# Substitutions in a nanobody against a glycine reductase complex protein

Target, a glycine reductase complex protein from Vescimonas (possibly one domain of it): MYLIVTNNPMAAKEFAGQGEVRLYPEDTYREILVRARDLVYIGHRLCNHPLYGSLRPHETPYRTVVLSDRPQTPDEEECLIMSEAITRIDTFTPPDRAKMPQRILEDYQMIDCSLVRNTFAF

Starting nanobody: QVQLQESGGGSVQPGGSLTLSCAASGYGYRIESMGWFRQAPGKENEGVAAINSYVGYATYADSVKGRFTISRDNAKDTVYLRMNSLKPEDTAIYYCASLATSVSTGRIGLYWGQGTQVTVSS

Predicted structure:
Amino acid sequence: MYLIVTNNPMAAKEFAGQGEVRLYPEDTYREILVRARDLVYIGHRLCNHPLYGSLRPHETPYRTVVLSDRPQTPDEEECLIMSEAITRIDTFTPPDRAKMPQRILEDYQMIDCSLVRNTFAF
Amino acid sequence: QVQLQESGGGSVQPGGSLTLSCAASGYGYRIESMGWFRQAPGKENEGVAAINSYVGYATYADSVKGRFTISRDNAKDTVYLRMNSLKPEDTAIYYCASLATSVSTGRIGLYWGQGTQVTVSS
């Protein structure tokens, strides 16, 4: 089972069977990454790359981070991965969700789900 | 370099309460998160709680949720761990730790205090 931290309501619904979902629908993607970094800091293992391997991670307002459901001894290398992800996203101007039509937001929600889906065992 | 000073450890009976504090000092670093870790005899270090400097969100290990509360004093770079309903299995050395970024290099690091003993026994 997993611990899933997301601002994407579609991901919260789709992945509810995979473990505990913590949905923060008013968070920016940066706030999601900071929450996930702090969970990694206290010992949760990082199960997906926080930027999904994307060349343009800032184009979507949504972020979903998948973590182990149990903390272990903290892994400094995974803390570094999270910190570097946050630093990289900070080089971009974030998207403004308030200026996006609802259909576009839903498309980004679906894309976020598709990118996360490969994290889980089939 | 970040310097961390813990205080507030001691002995209590089961069901009792303690509050730990951790003051951070030093130059050339920006503190990203502060938190508490513990190590019981013969066991691995485990994360207990963390609070970030960005938005002040708190993160807890499942074993302490509902019993422990982390907080910070915004003016003093000091975090507190209020521990209620203490159990014998909470007996450990409690370490304050900081996740901090060097201003000069931009690199993140994990910094540890000396630890304070908490003993819960009848």

All structures and binding effects described here were computed rather than measured. Residues are numbered sequentially along each chain, not by an antibody scheme.

The site was largely helical. Target Tyr41 lay among residues from all three binder CDR loops, near the charged Arg37 and Asp38 of its own helix. A second helical stretch of the target offered Glu76 and Leu80 to CDR3, while the binder framework met target Ile42, Thr73 and Pro74. Each variant was compared with its parent, the best design up to that point.

## Asparagine in place of Ser33, glutamate in place of Gly109

This pair was predicted to be highly detrimental. In CDR1, Ser33 had hydrogen-bonded to target Arg37 and Asp38 and rested against Tyr41; in CDR3, Gly109 had grazed target Glu76. The variant could not be placed reliably. Asparagine may have crowded the helix, or glutamate may have repelled Glu76.

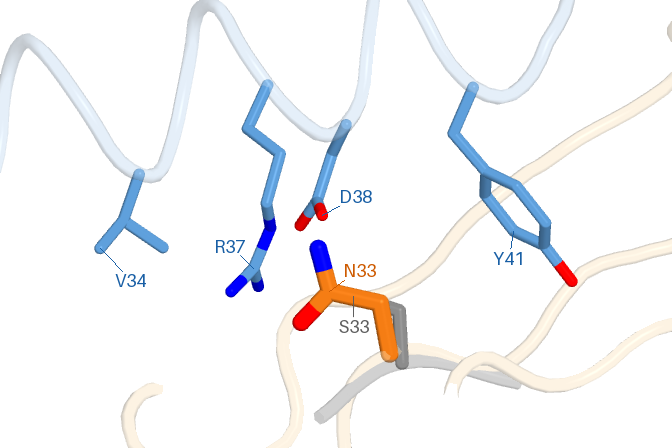
Asparagine (orange) in place of Ser33 (gray), with target Val34, Arg37, Asp38 and Tyr41 (blue). These views use one predicted model apiece and draw its polar contacts as dashes; the discussion ignores those that don't recur across predictions.

## Proline in place of Ala97, lysine in place of Ser98, aspartate in place of Ile108

With these CDR3 substitutions, the predicted hold loosened greatly. The Ala97 backbone had hydrogen-bonded to target Tyr41, which Ser98 only brushed, and Ile108 had covered target Leu80 and Ser83. No dependable pose emerged. Proline restricts the backbone and aspartate suits a hydrophobic surface poorly, so either could have contributed.

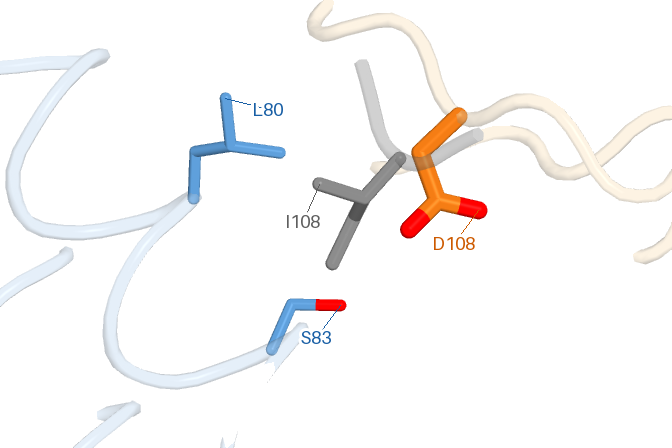
Aspartate in place of Ile108, with target Leu80 and Ser83.

## Tyrosine in place of Gly35, aspartate in place of Ala50

This variant was modelled as a much weaker binder than the parent. Gly35 (CDR1) had made a backbone hydrogen bond to target Tyr41, and Ala50 (CDR2) had lain against the same residue. The new arrangement was uncertain, but these small residues probably left room for the aromatic ring.

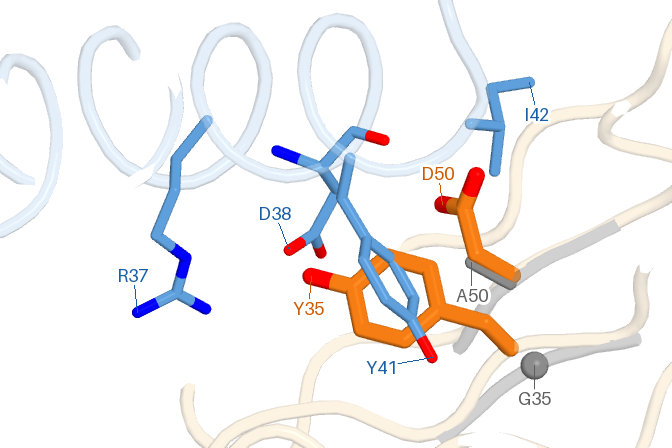
Tyrosine in place of Gly35 and aspartate in place of Ala50, with target Tyr41 and Ile42.

## Glycine in place of Ser33, alanine in place of Tyr54, tryptophan in place of Tyr57

The computed verdict was detrimental. In CDR2, Tyr54 had contacted target Arg30, Glu31 and Val34, while Tyr57 had packed against and hydrogen-bonded to target Arg35. Losing the Tyr54 ring or the hydrogen-bonding hydroxyls of Ser33 and Tyr57 may have mattered, although no trustworthy pose was available to show it.

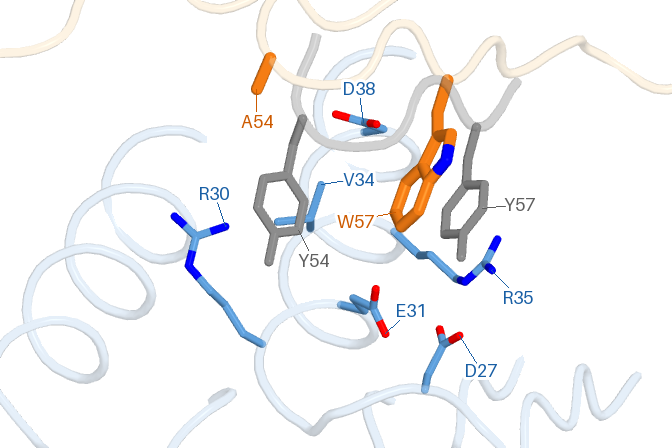
Alanine in place of Tyr54 and tryptophan in place of Tyr57, with target Arg30, Glu31, Val34 and Arg35.

## Leucine in place of Tyr57, isoleucine in place of Ala97

The modelled grip slackened sharply, leaving the binder's position in doubt. Leucine could not reproduce the tyrosine's hydrogen bond to target Arg35, and branched isoleucine may have crowded target Tyr41.

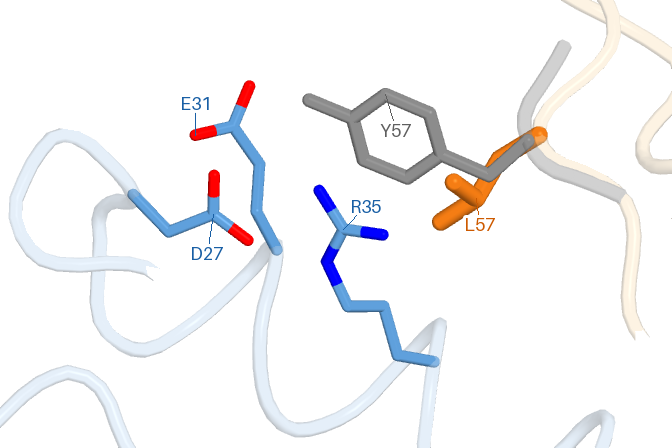
Leucine in place of Tyr57, with target Asp27, Glu31 and Arg35.

## Phenylalanine in place of Tyr29, leucine in place of Ile108

This variant was predicted to bind more strongly and became the parent. Leu108 kept the contacts with target Leu80 and Ser83 and added Cys79, suggesting that its shape fitted this largely nonpolar patch better. Position 29 in CDR1 had no lasting target contact before or after, though an indirect contribution remained possible.

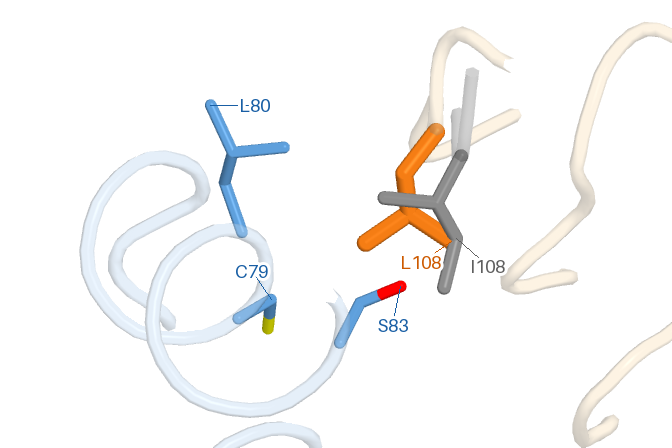
Leucine in place of Ile108, with target Cys79, Leu80 and Ser83.

## Alanine in place of Ser53, arginine in place of Tyr57

The prediction for this CDR2 pair was strongly unfavorable. Ser53 had made no consistent target contact, whereas Tyr57 had leaned on target Arg35. Arginine might have met repulsion there, or Ser53 might have supported the loop; without a reliable pose, the cause stayed open.

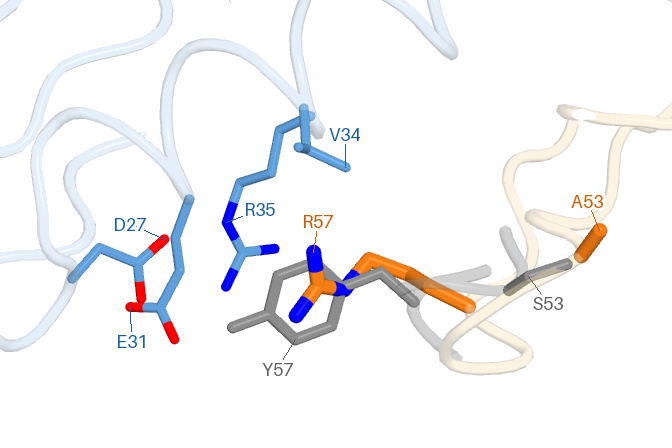
Alanine in place of Ser53 and arginine in place of Tyr57, with target Glu31, Val34 and Arg35.

## Leucine in place of Gly35, glutamate in place of Leu110

With this pair, the computed hold weakened severely. Leu110 in CDR3 had packed against target Tyr41 and Glu76, with a backbone hydrogen bond to the latter. The variant found no convincing placement. Glutamate plausibly brought like charges together, while leucine at binder position 35 may have obstructed Tyr41.

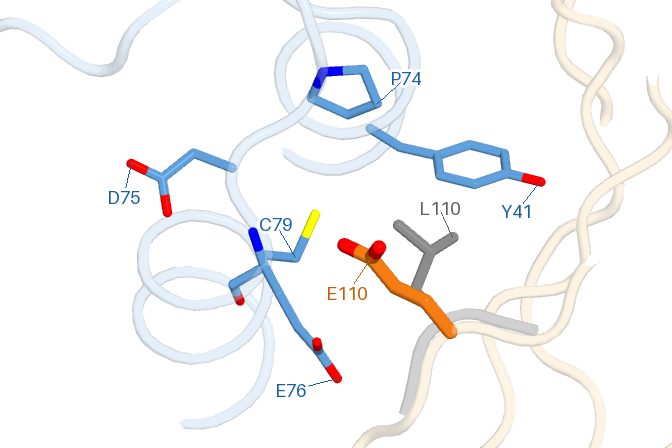
Glutamate in place of Leu110, with target Tyr41, Pro74 and Glu76.

## Phenylalanine in place of Asn52, tryptophan in place of Tyr57

This variant was expected to bind far more weakly than the parent. Asn52 in CDR2 had touched target Val34 and hydrogen-bonded to Asp38, near the contact between binder Tyr57 and target Arg35. Two larger aromatic side chains may have overfilled this region, although their positions were uncertain.

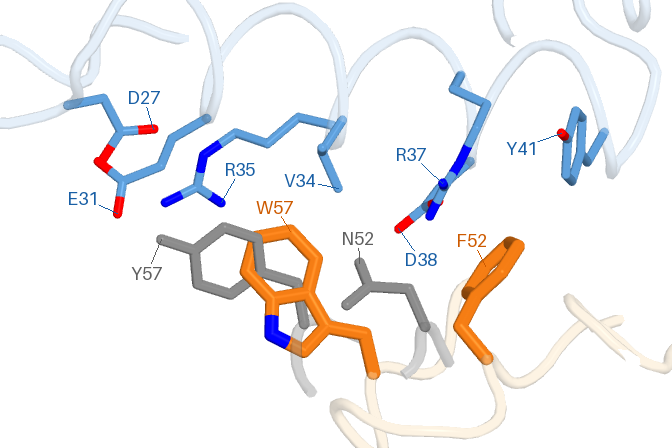
Phenylalanine in place of Asn52 and tryptophan in place of Tyr57, with target Val34, Arg35 and Asp38.

## Leucine in place of Asn52, arginine in place of Tyr57

The computed verdict was beneficial, and both substitutions were carried forward. The binder shifted on the target. Leu52 packed against target Tyr41, giving up asparagine's contacts with Val34 and Asp38. Position 57 traded packing on target Arg35 for a salt bridge to Asp38, despite the nearby positive charge of target Arg37.

Binder Glu32 lost its salt bridge to target Arg37, and binder Ser33 lost its hydrogen bonds. Meanwhile, framework Glu44, Asn45 and Gly47 gained hydrogen bonds to target Gln72, Thr73 and Pro71, respectively. Because Arg57 had fared badly alongside Ala53, its value probably depended on context: replacing Asn52 may have freed target Asp38 to pair with it.

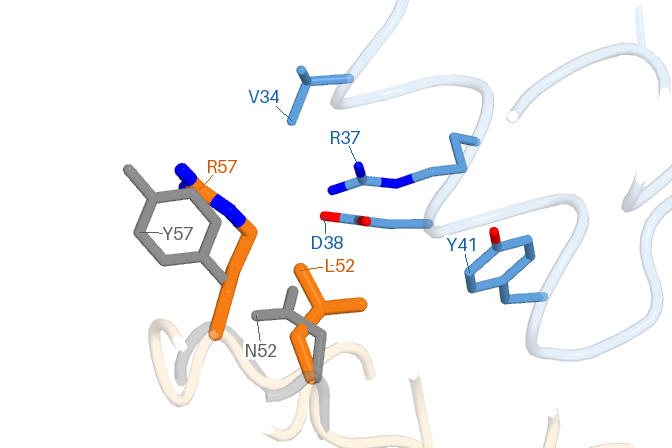
Leucine in place of Asn52 and arginine in place of Tyr57, with target Arg37, Asp38 and Tyr41.

## Histidine in place of Leu52, asparagine in place of Arg107

The predicted hold became much looser, and no pose was well supported. The more polar histidine may have been a poor substitute for leucine against target Tyr41. Arg107 in CDR3 had lacked a steady target contact but could have acted indirectly.

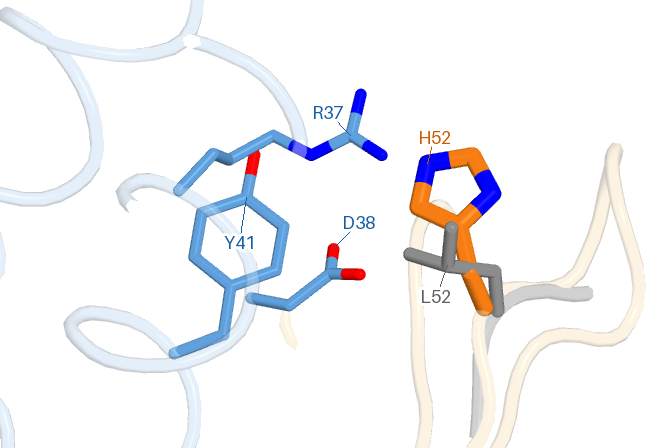
Histidine in place of Leu52, with target Arg37, Asp38 and Tyr41.

## Phenylalanine in place of Arg57, threonine in place of Ala58

This variant was computed to be a far weaker binder. Its placement was unresolved, but phenylalanine could not retain the salt bridge to target Asp38. That loss was the likelier cause, since neighboring Ala58 had no regular target partner.

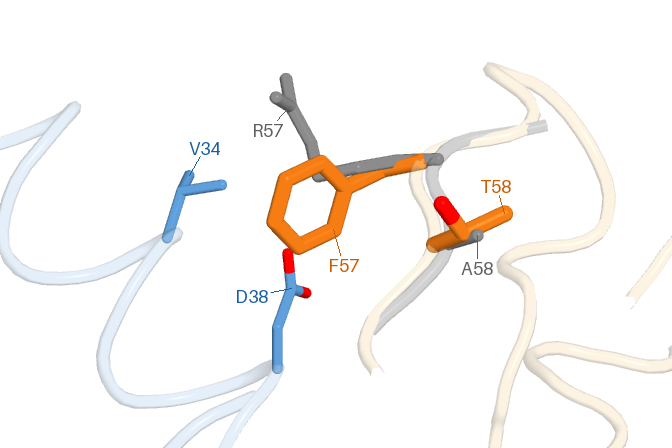
Phenylalanine in place of Arg57 and threonine in place of Ala58, with target Val34 and Asp38.

## Glutamate in place of Tyr54, serine in place of Gly109

This pair was predicted to be beneficial and passed into the parent. In the shifted pose, neither tyrosine nor glutamate at binder position 54 engaged the target steadily. Ser109, like glycine, only skimmed target Glu76. The contacts did not explain the gain.

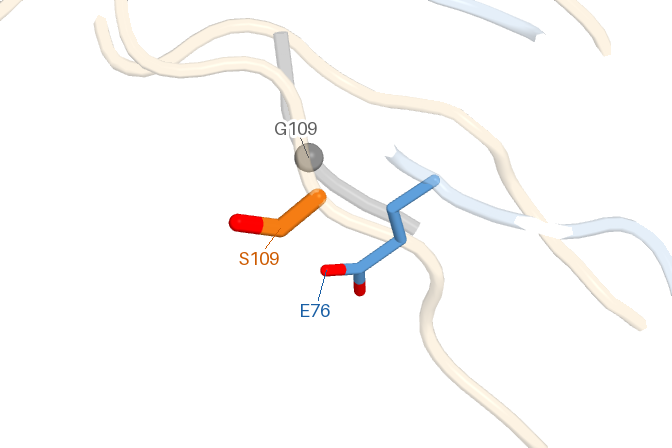
Serine in place of Gly109, with target Glu76.

## Isoleucine in place of Leu52, proline in place of Leu108

With these substitutions, the modelled hold loosened greatly. Ile52 still met target Tyr41 and added Asp38, while Pro108 kept target Leu80 but lost Cys79. Reduced packing or a constrained CDR3 backbone may have been responsible, as may a nonpolar branch pressed against charged Asp38.

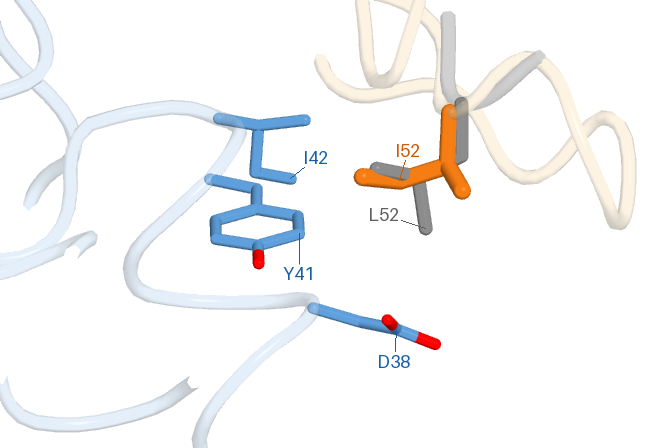
Isoleucine in place of Leu52, with target Asp38, Tyr41 and Ile42.

## Threonine in place of Val55 and Ala58, isoleucine in place of Val103

This variant was a stronger predicted binder than the parent and was kept. None of these positions, in CDR2 and CDR3, contacted the target consistently before or after. However, binder Arg57 gained packing against target Val34 and Asp38, perhaps because the nearby threonines adjusted its loop. Tolerance of Thr58 here also suggested that its earlier pairing had suffered from losing Arg57.

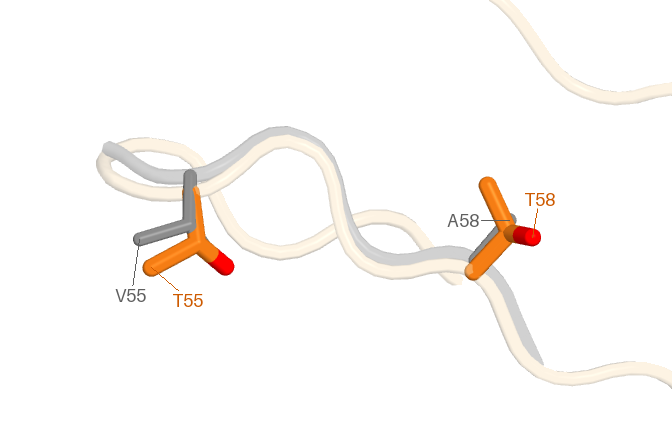
Threonine in place of both Val55 and Ala58, with no target residue near enough to draw.

## The resulting design

That last variant was the best overall and was predicted to bind far better than the starting nanobody. It carried Phe29, Leu52, Glu54, Thr55, Arg57, Thr58, Ile103, Leu108 and Ser109.

Final sequence: QVQLQESGGGSVQPGGSLTLSCAASGYGFRIESMGWFRQAPGKENEGVAAILSETGRTTYADSVKGRFTISRDNAKDTVYLRMNSLKPEDTAIYYCASLATSISTGRLSLYWGQGTQVTVSS

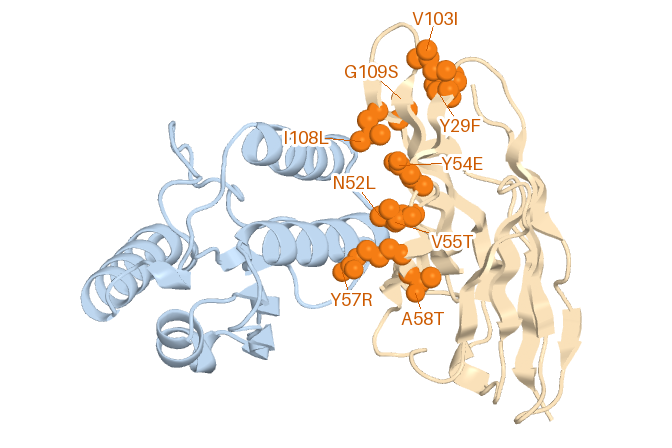
The final complex, with the target pale blue, the binder pale orange and the substituted side chains as orange spheres.

The predictions favored nonpolar packing around target Tyr41, supplied by binder Leu52 and Leu99 beside a small Ser33. With Leu52 present, they favored arginine at binder position 57 to pair with target Asp38. In CDR3, Leu108 suited target Cys79 and Leu80, and Leu110 suited target Pro74 and Glu76. The framework completed the interface: aromatic Phe37 and Trp112 met target Pro74, positions 44, 45 and 47 hydrogen-bonded to the adjoining target loop, and Asp62 paired with target Arg22.

The changes to avoid, each tested only in combination, were bulk at binder positions 35 and 97, aromatic rings at 52, loss of the established Arg57 salt bridge, acidic side chains at 108 or 110, and proline at 97 or 108.